Q: A leucine juts from a helix on the plastocyanin-like domain of auracyanin-B, a blue copper protein from Chloroflexus aurantiacus. That domain is the target, and the binder is a nanobody, with each chain numbered sequentially rather than by an antibody scheme.

Target: AQTVEVRAAPDALAFAQTSLSLPANTVVRLDFVNQNNLGVQHNWVLVNGGDDVAAAVNTAAQNNADALFVPPPDTPNALAWTAMLNAGESGSVTFRTPAPGTYLYICTFPGHYLAGMKGTLTVTP

Starting binder: EVQLVESGGGLVQPGGSLRLSCAASRFFFELNWMYWVRQAPGKGLEWVSEINGDDGSTKYPDSVKGRFTISRDNAKNTLYLQMNSLRPEDTAVYYCAAVRFRRVRGKLGVSQYRGQGTLVTVSS

The predicted pose of the binder on its target:
Amino acid sequence: AQTVEVRAAPDALAFAQTSLSLPANTVVRLDFVNQNNLGVQHNWVLVNGGDDVAAAVNTAAQNNADALFVPPPDTPNALAWTAMLNAGESGSVTFRTPAPGTYLYICTFPGHYLAGMKGTLTVTP
Amino acid sequence: EVQLVESGGGLVQPGGSLRLSCAASRFFFELNWMYWVRQAPGKGLEWVSEINGDDGSTKYPDSVKGRFTISRDNAKNTLYLQMNSLRPEDTAVYYCAAVRFRRVRGKLGVSQYRGQGTLVTVSS
């Protein structure tokens, strides 16, 4: 499986990588490293579309406090996600990349998507 | 529900200062996190500051740390952003945003709010 790493930005509510490129229909392990100087929690959630889809997935996550604001497993258009990580932790998710296109990934901790914490996955043919 | 209304934007020279205000229509004391975010022309949103509604602690990205100060006045239901030593790259629409925890039928959820923004232009 192909491995890719994404990090939290050390000093902002943001991903350090805001653009990723991966081939379609490929099994990938994404390693998310939540090393930040702010002491904040983050996760990485891949969504099946752009901002309208991301907003809906984020809303579903905001209603899932018991699971630390990770989207419920049956959330429409939530393609892959890590657990919610404390500062200094790392986690991973293994998934099959979707069809070629442009997809967002977001953090679903309360307030972070609202503050602009997102990036773009370009899936190539 | 909750409305956030920003004010105080305008044109300022590099090195100048502005204070932005964000008035909350209701539930100000229940806002668990409050933020300033900004959007420069043609760019995405950038987080600028956070204040924790419970303990008053604040956080800033390095790009503004030491120049910007977030604060709140509970008597006036108003969040502030004091911006000093302004630079042309600080030009943006500034938005106030907030997070409120709530229970609906016993389940804990989160409501999120963002205002319509106020324009800050830093130019000679």
């Amino acid at each position: 499986a192909q491995t890719v790493e994404v990090r939290a930005a050390p000093d902002a509510l943001a991903f350090a990588q805001t653009s990723l490129s991966l081939p379609a229909n490929t099994v990938v392990r994404l390693d998310f490293v939540n090393q930040n100087n702010l002491g904040v929690q983050h996760n990485w959630v891949l969504v099946n579309g752009g901002d309208d889809v991301a907003a809906a997935v984020n809303t579903a996550a905001q209603n899932n406090a018991d699971a630390l604001f990770v989207p419920p497993p049956d959330t429409p258009n939530a393609l892959a996600w890590t657990a919610m990580l404390n500062a200094g932790e790392s986690g991973s998710v293994t998934f099959r990349t979707p069809a070629p296109g442009t997809y967002l990934y977001i953090c679903t901790f309360p307030g972070h998507y609202l503050a602009g914490m997102k990036g773009t996955l370009t899936v190539t043919p | 529900e909750v409305q956030l209304v920003e004010s105080g934007g305008g044109l300022v020279q590099p090195g100048g200062s502005l204070r932005l205000s964000c008035a909350a229509s209701r539930f100000f004391f229940e806002l668990n996190w409050m933020y300033w975010v900004r959007q420069a022309p043609g760019k995405g949103l950038e987080w600028v500051s956070e204040i924790n509604g419970d303990d008053g602690s604040t956080k800033y990205p390095d790009s503004v740390k030491g120049r910007f100060t977030i604060s709140r006045d509970n008597a006036k239901n108003t969040l502030y952003l004091q911006m000093n030593s302004l630079r042309p790259e600080d030009t943006a629409v500034y938005y106030c945003a907030a997070v409120r925890f709530r229970r609906v039928r016993g389940k804990l959820g989160v409501s999120q709010y963002r205002g319509q923004g106020t324009l800050v232009t830093v130019s000679s």

How does the binder meet that leucine?

A: These structures and outcomes are all computed, so experiments might show something different. The leucine is the target's Leu114, and the binder's Ala97, Gln112 and Arg114 gather around it. The binder's framework residues Val37, Leu45 and Trp47 cover a largely nonpolar patch nearby, while its CDR3 loop reaches the target's Gln62, Phe69 and Pro110. Each round makes substitutions in the parent, the best design so far.

Q: Is it correct that K59F with V110N outperforms the starting binder?

A: No, it is predicted to underperform by a wide margin. In the parent, Lys59 of CDR2 lies against the target's Leu38 and Val40. Val110 of CDR3 rests on the target's Phe69 and Pro110, and its backbone hydrogen-bonds to that of the target's Gln62. The variant has no reliable placement. A polar asparagine may suit those nonpolar rings poorly, but either substitution could be responsible.

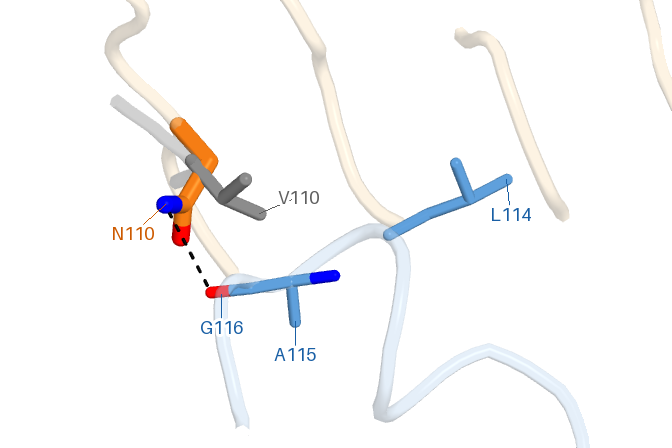
V110N, with the old binder overlaid on the new pose, the old side chain gray, the new one orange, and the target's Leu114, Ala115 and Gly116 blue. The close-ups each come from a single predicted structure, whose polar contacts are dashed; the text follows the consensus of the predictions, so the two can differ.

Q: Is E50Y likely to make the binder stickier?

A: No, it is predicted to be far less sticky. The parent's Glu50, in CDR2, only grazes the target's Leu13, yet with tyrosine no dependable complex emerges. The ring may be too bulky here, though so faint a contact explains little.

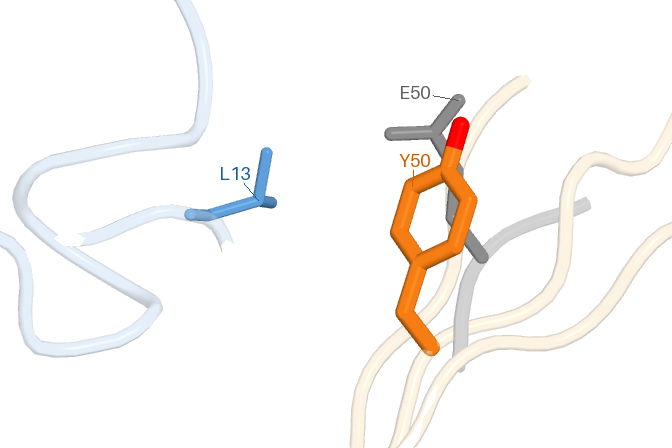
E50Y beside the target's Leu13.

Q: Does the variant with Y35I and A98L bind less or more avidly than the parent?

A: Probably less avidly, though the prediction leaves some doubt. Tyr35 in CDR1 sits against the target's Leu13 and Gly111, whereas isoleucine only brushes Gly111 and Ala115. In CDR3, Ala98 skims the target's Leu114, and leucine finds no lasting contact. The binder's Trp47 and Asp62 also lose the target's Ala115 and Asp11, respectively, while its Leu45 picks up Ala115. Looser packing is a plausible cause, but it cannot be assigned to one substitution.

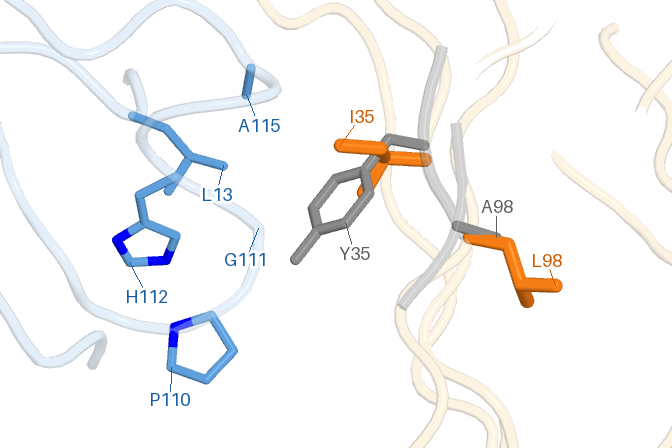
Y35I and A98L with the target's Leu13, Gly111 and Ala115.

Q: With W33Y and Q112F, does the binder hold on more firmly?

A: No, far less firmly, by prediction. Trp33 in CDR1 has no stable contact, but Gln112 in CDR3 lies against the target's Gln62 and Leu114 and hydrogen-bonds to the backbone of its Gly111. Phenylalanine cannot make that bond, which may contribute. The variant's position is too uncertain to show new contacts, and the substitutions are not separated.

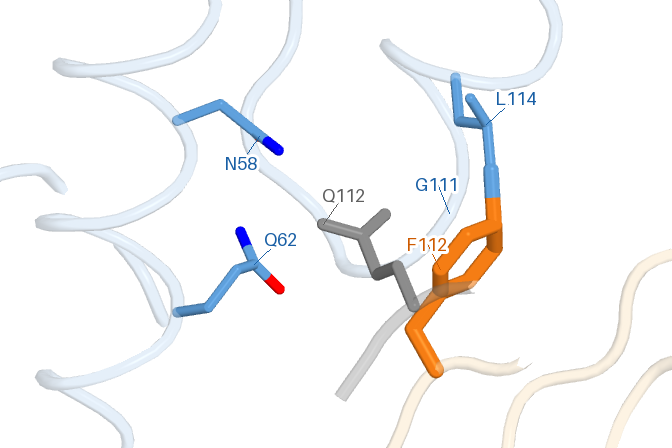
Q112F among the target's Asn58, Gln62, Gly111 and Leu114.

Q: Is it correct that Y35L, K59I, K107Q and Q112S together outperform the parent?

A: No, predicted performance is on par, so the parent stays. The binder's Leu35 only grazes the target's Leu13 and Ala115, and its Ile59 keeps the target's Leu38 but loses Val40. In CDR3, Gln107 trades lysine's hydrogen bond to the target's Asn63 backbone for a light touch on Asp66. The binder's Ser112 gives up glutamine's hydrogen bond and just reaches the target's Leu114. These thinner contacts do not explain the unchanged outcome, but none of the replaced side chains appears indispensable.

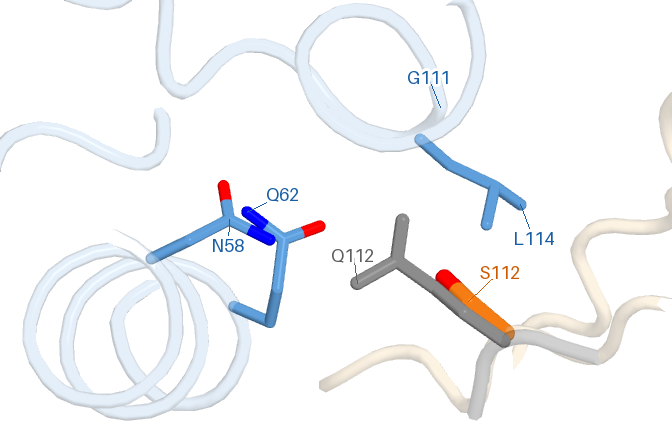
Q112S with the target's Asn58, Gln62, Gly111 and Leu114.

Q: Is E50V likely to give a stickier binder?

A: No, the expectation is a far less sticky one. Glutamate's light touch on the target's Leu13 gives way to a complex that cannot be placed with confidence. Since small valine and large tyrosine both fare badly, bulk alone is an unlikely explanation. The binder may need glutamate's charge or polarity here, for reasons the contacts do not reveal.

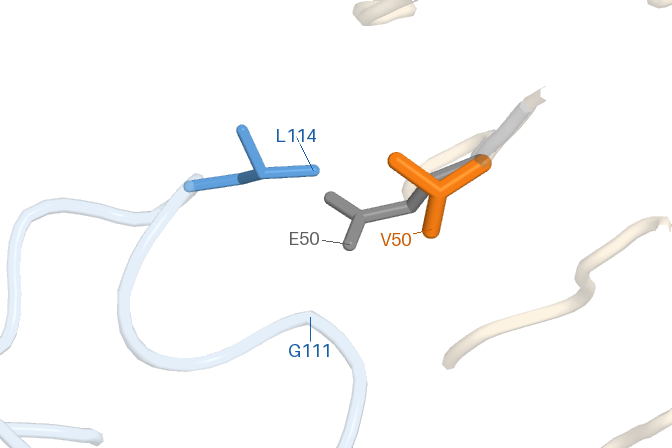
E50V, with the old binder overlaid on the new pose, and the target's Gly111 and Leu114.

Q: Does the V110K variant bind less or more avidly?

A: Far less avidly, the prediction says. The parent's valine fits against the target's Phe69 and Pro110, while the lysine variant finds no convincing arrangement. This time the substitution stands alone. Together with the earlier asparagine, it suggests that this patch favors a compact nonpolar side chain over one that must shed water to fit.

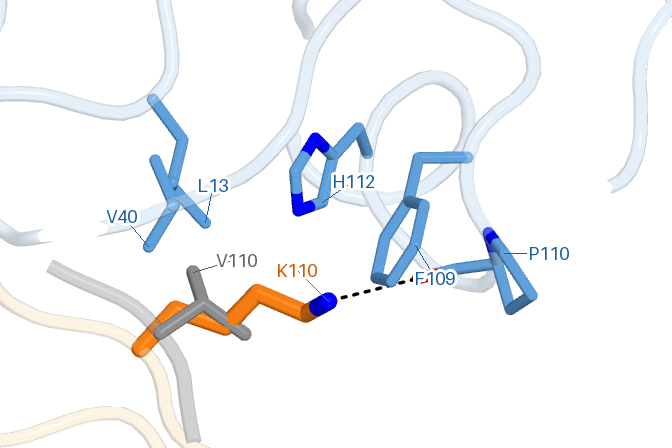
V110K, with the old binder overlaid on the new pose, and the target's Leu13, Val40, Phe109, Pro110 and His112.

Q: Would A98M give a firmer hold?

A: No, the modelled hold is less firm. Alanine's slight contact with the target's Leu114 disappears, methionine makes no steady replacement, and the binder's Asp62 leaves the target's Asp11. Neither leucine nor methionine gains a contact here, so extra bulk may simply disturb the base of CDR3.

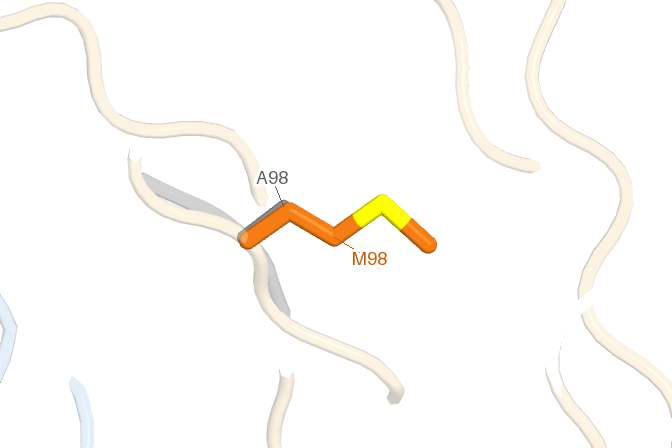
A98M, with no target residue close enough to draw.

Q: Is it correct that V99Y with Q112M outperforms the parent?

A: No, it is computed to underperform badly. Val99 in CDR3 leans on the target's Pro110 in the parent, and the variant has no trustworthy pose. Tyrosine may crowd that proline, and methionine cannot reproduce glutamine's hydrogen bond to the target's Gly111. The serine variant loses that bond without an overall penalty, however, so its loss is unlikely to be the whole story.

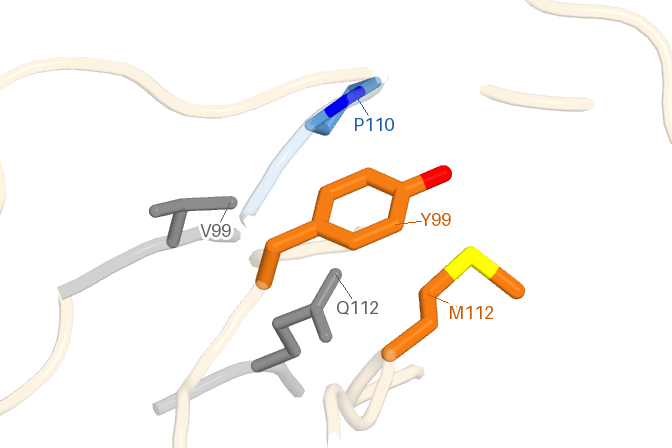
Q112M and V99Y, with the old binder overlaid on the new pose, and the target's Pro110.

Q: Is A97V likely to add stickiness?

A: No, predicted stickiness is about unchanged, and the starting design remains the parent. Valine at this CDR3 position meets the target's Leu114 just as alanine does. The binder's Tyr35 gains a hydrogen bond to the target's Pro110 backbone, its Leu45 replaces Trp47 against the target's Ala115, and its Arg114 slips off the target's Leu114. The gains and losses may cancel.

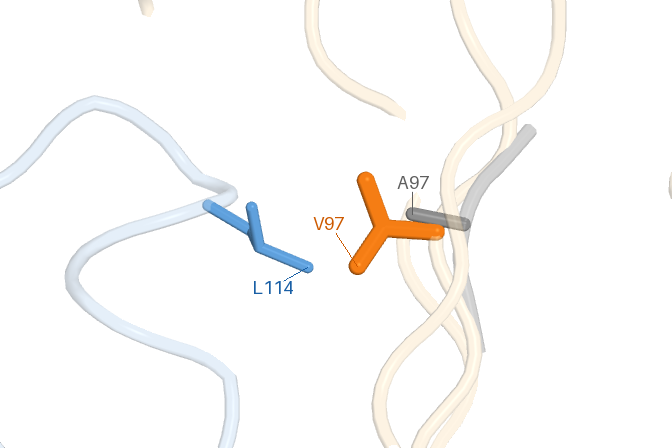
A97V beside the target's Leu114.

Q: Does the Q112E variant bind less or more avidly than the parent?

A: Far more avidly, by prediction, and it becomes the parent. Glutamate has nearly glutamine's shape, and the modelled contacts with the target's Gln62, Leu114 and Gly111 backbone all persist. It adds a hydrogen bond to the target's Asn58, in a helix. A carboxylate is a good acceptor for an asparagine amide, so the gain plausibly comes from adding a polar link without sacrificing the fit.

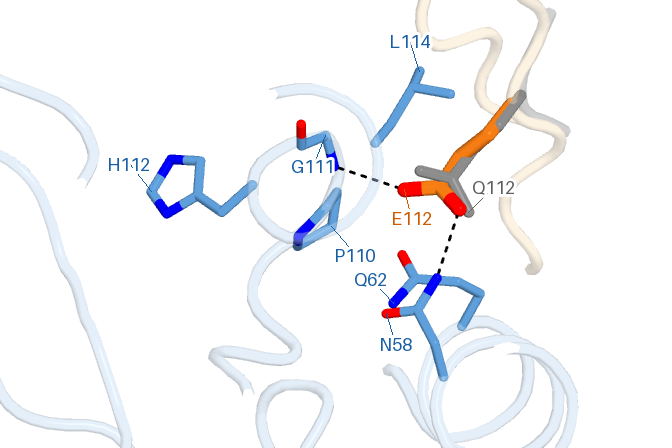
Q112E among the target's Asn58, Gln62, Gly111 and Leu114.

Q: With L31M and W33F added, does the binder hold on more firmly?

A: Yes, it is predicted to hold more firmly, and both join Glu112 in the parent. Neither CDR1 position has a steady target contact before or after, so contacts do not explain the gain. An effect on loop shape is possible, from either substitution or both.

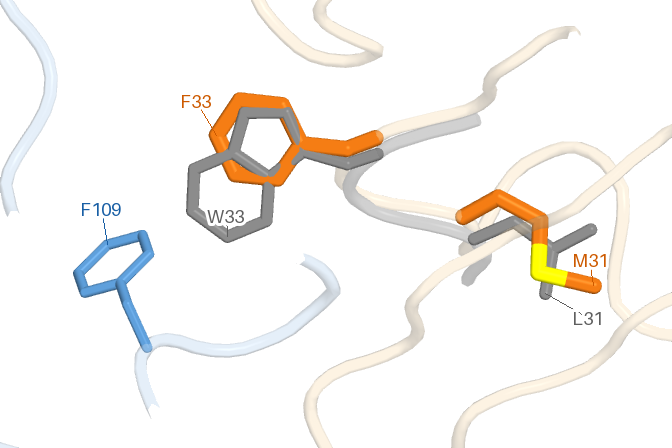
W33F and L31M with the target's Phe109.

Q: Is it correct that D55G outperforms this parent?

A: No, computed performance is on par, and it is not kept. This CDR2 position has no lasting target contact as aspartate or glycine. Elsewhere, the binder's Arg102 gains a hydrogen bond to the target's Asn63. Its Phe101, which in this parent rests on the target's Phe69 and Pro110, loses that packing, and its Val110 no longer presses against the target's Gln62. These shifts may offset one another.

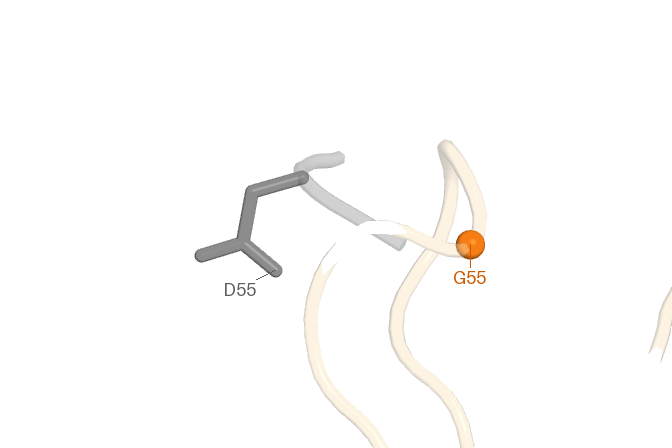
D55G, with the old binder overlaid on the new pose and no target residue close enough to draw.

Q: Are N32S and S111D likely to make the binder stickier?

A: No, stickiness is expected to stay about the same, so the parent stands. Position 32 in CDR1 and position 111 in CDR3 make no steady target contact in either form. The binder's Lys107 gains a salt bridge to the target's Asp66, perhaps balanced by its Tyr35, Lys59 and Phe101 losing the target's Gly111, Leu38 and Phe69, respectively.

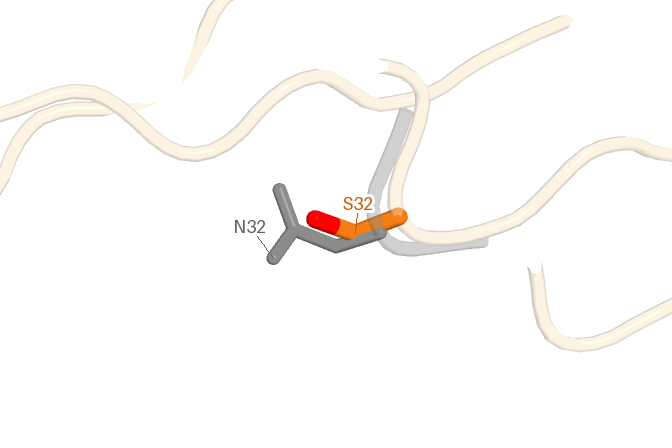
N32S, with no target residue near enough to show.

Q: With F29P, N32S, M34L and F101M, is binding less or more avid?

A: Slightly more avid in the prediction, and all are carried forward. The CDR1 positions 29, 32 and 34 have no stable target contact before or after. In CDR3, Met101 keeps phenylalanine's contact with the target's Pro110 but not Phe69, and the binder's Val110 loses its backbone hydrogen bond with the target's Gln62. These losses do not account for the small gain, and no single substitution can take the credit.

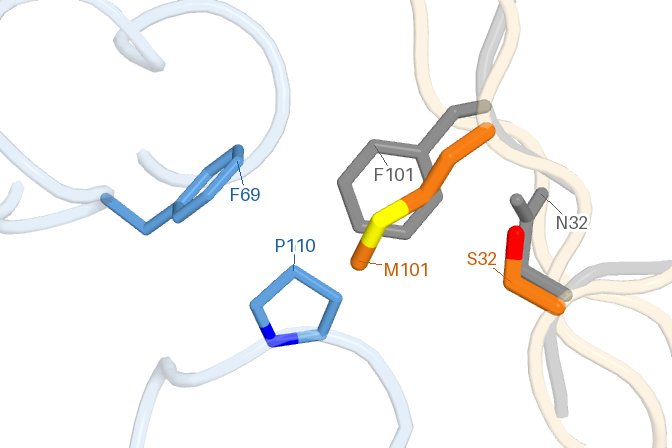
F101M and N32S with the target's Phe69 and Pro110.

Q: Which design comes out best overall?

A: The one carrying F29P, L31M, N32S, W33F, M34L, F101M and Q112E. It is predicted to bind far better than the start, with a confidently modelled interface.

Final binder: EVQLVESGGGLVQPGGSLRLSCAASRFFPEMSFLYWVRQAPGKGLEWVSEINGDDGSTKYPDSVKGRFTISRDNAKNTLYLQMNSLRPEDTAVYYCAAVRMRRVRGKLGVSEYRGQGTLVTVSS

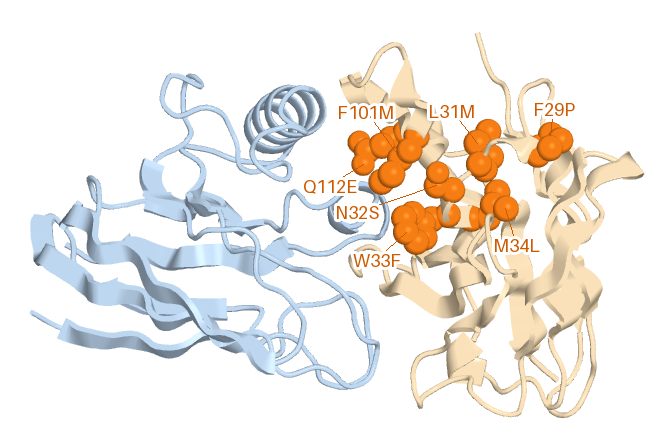
The whole final complex, with the target pale blue, the binder pale orange, and side chains that differ from the start as orange spheres.

Q: What does this target want from a binder?

A: The predictions favor nonpolar packing joined to a well-placed polar anchor. The clearest gain is glutamate at binder position 112, which reaches the target's Asn58 while staying against Leu114. Compact nonpolar side chains suit CDR3: Val110 on the target's Phe69 and Pro110, Val99 on that same proline, and alanine or valine at 97 on the target's Leu114. The binder's Tyr35, Val37, Leu45 and Trp47 cover the patch around the target's Leu13 and Ala115, although those framework residues are never varied. CDR1 substitutions outside the contact surface may also help.

The predictions favor keeping the binder's Glu50 and Ala98, however lightly they touch the target. They argue against tyrosine or valine at 50, bulk at 98 and lysine at 110. Asparagine at 110, tyrosine at 99, and phenylalanine or methionine at 112 also look best avoided, though each appears only alongside another substitution.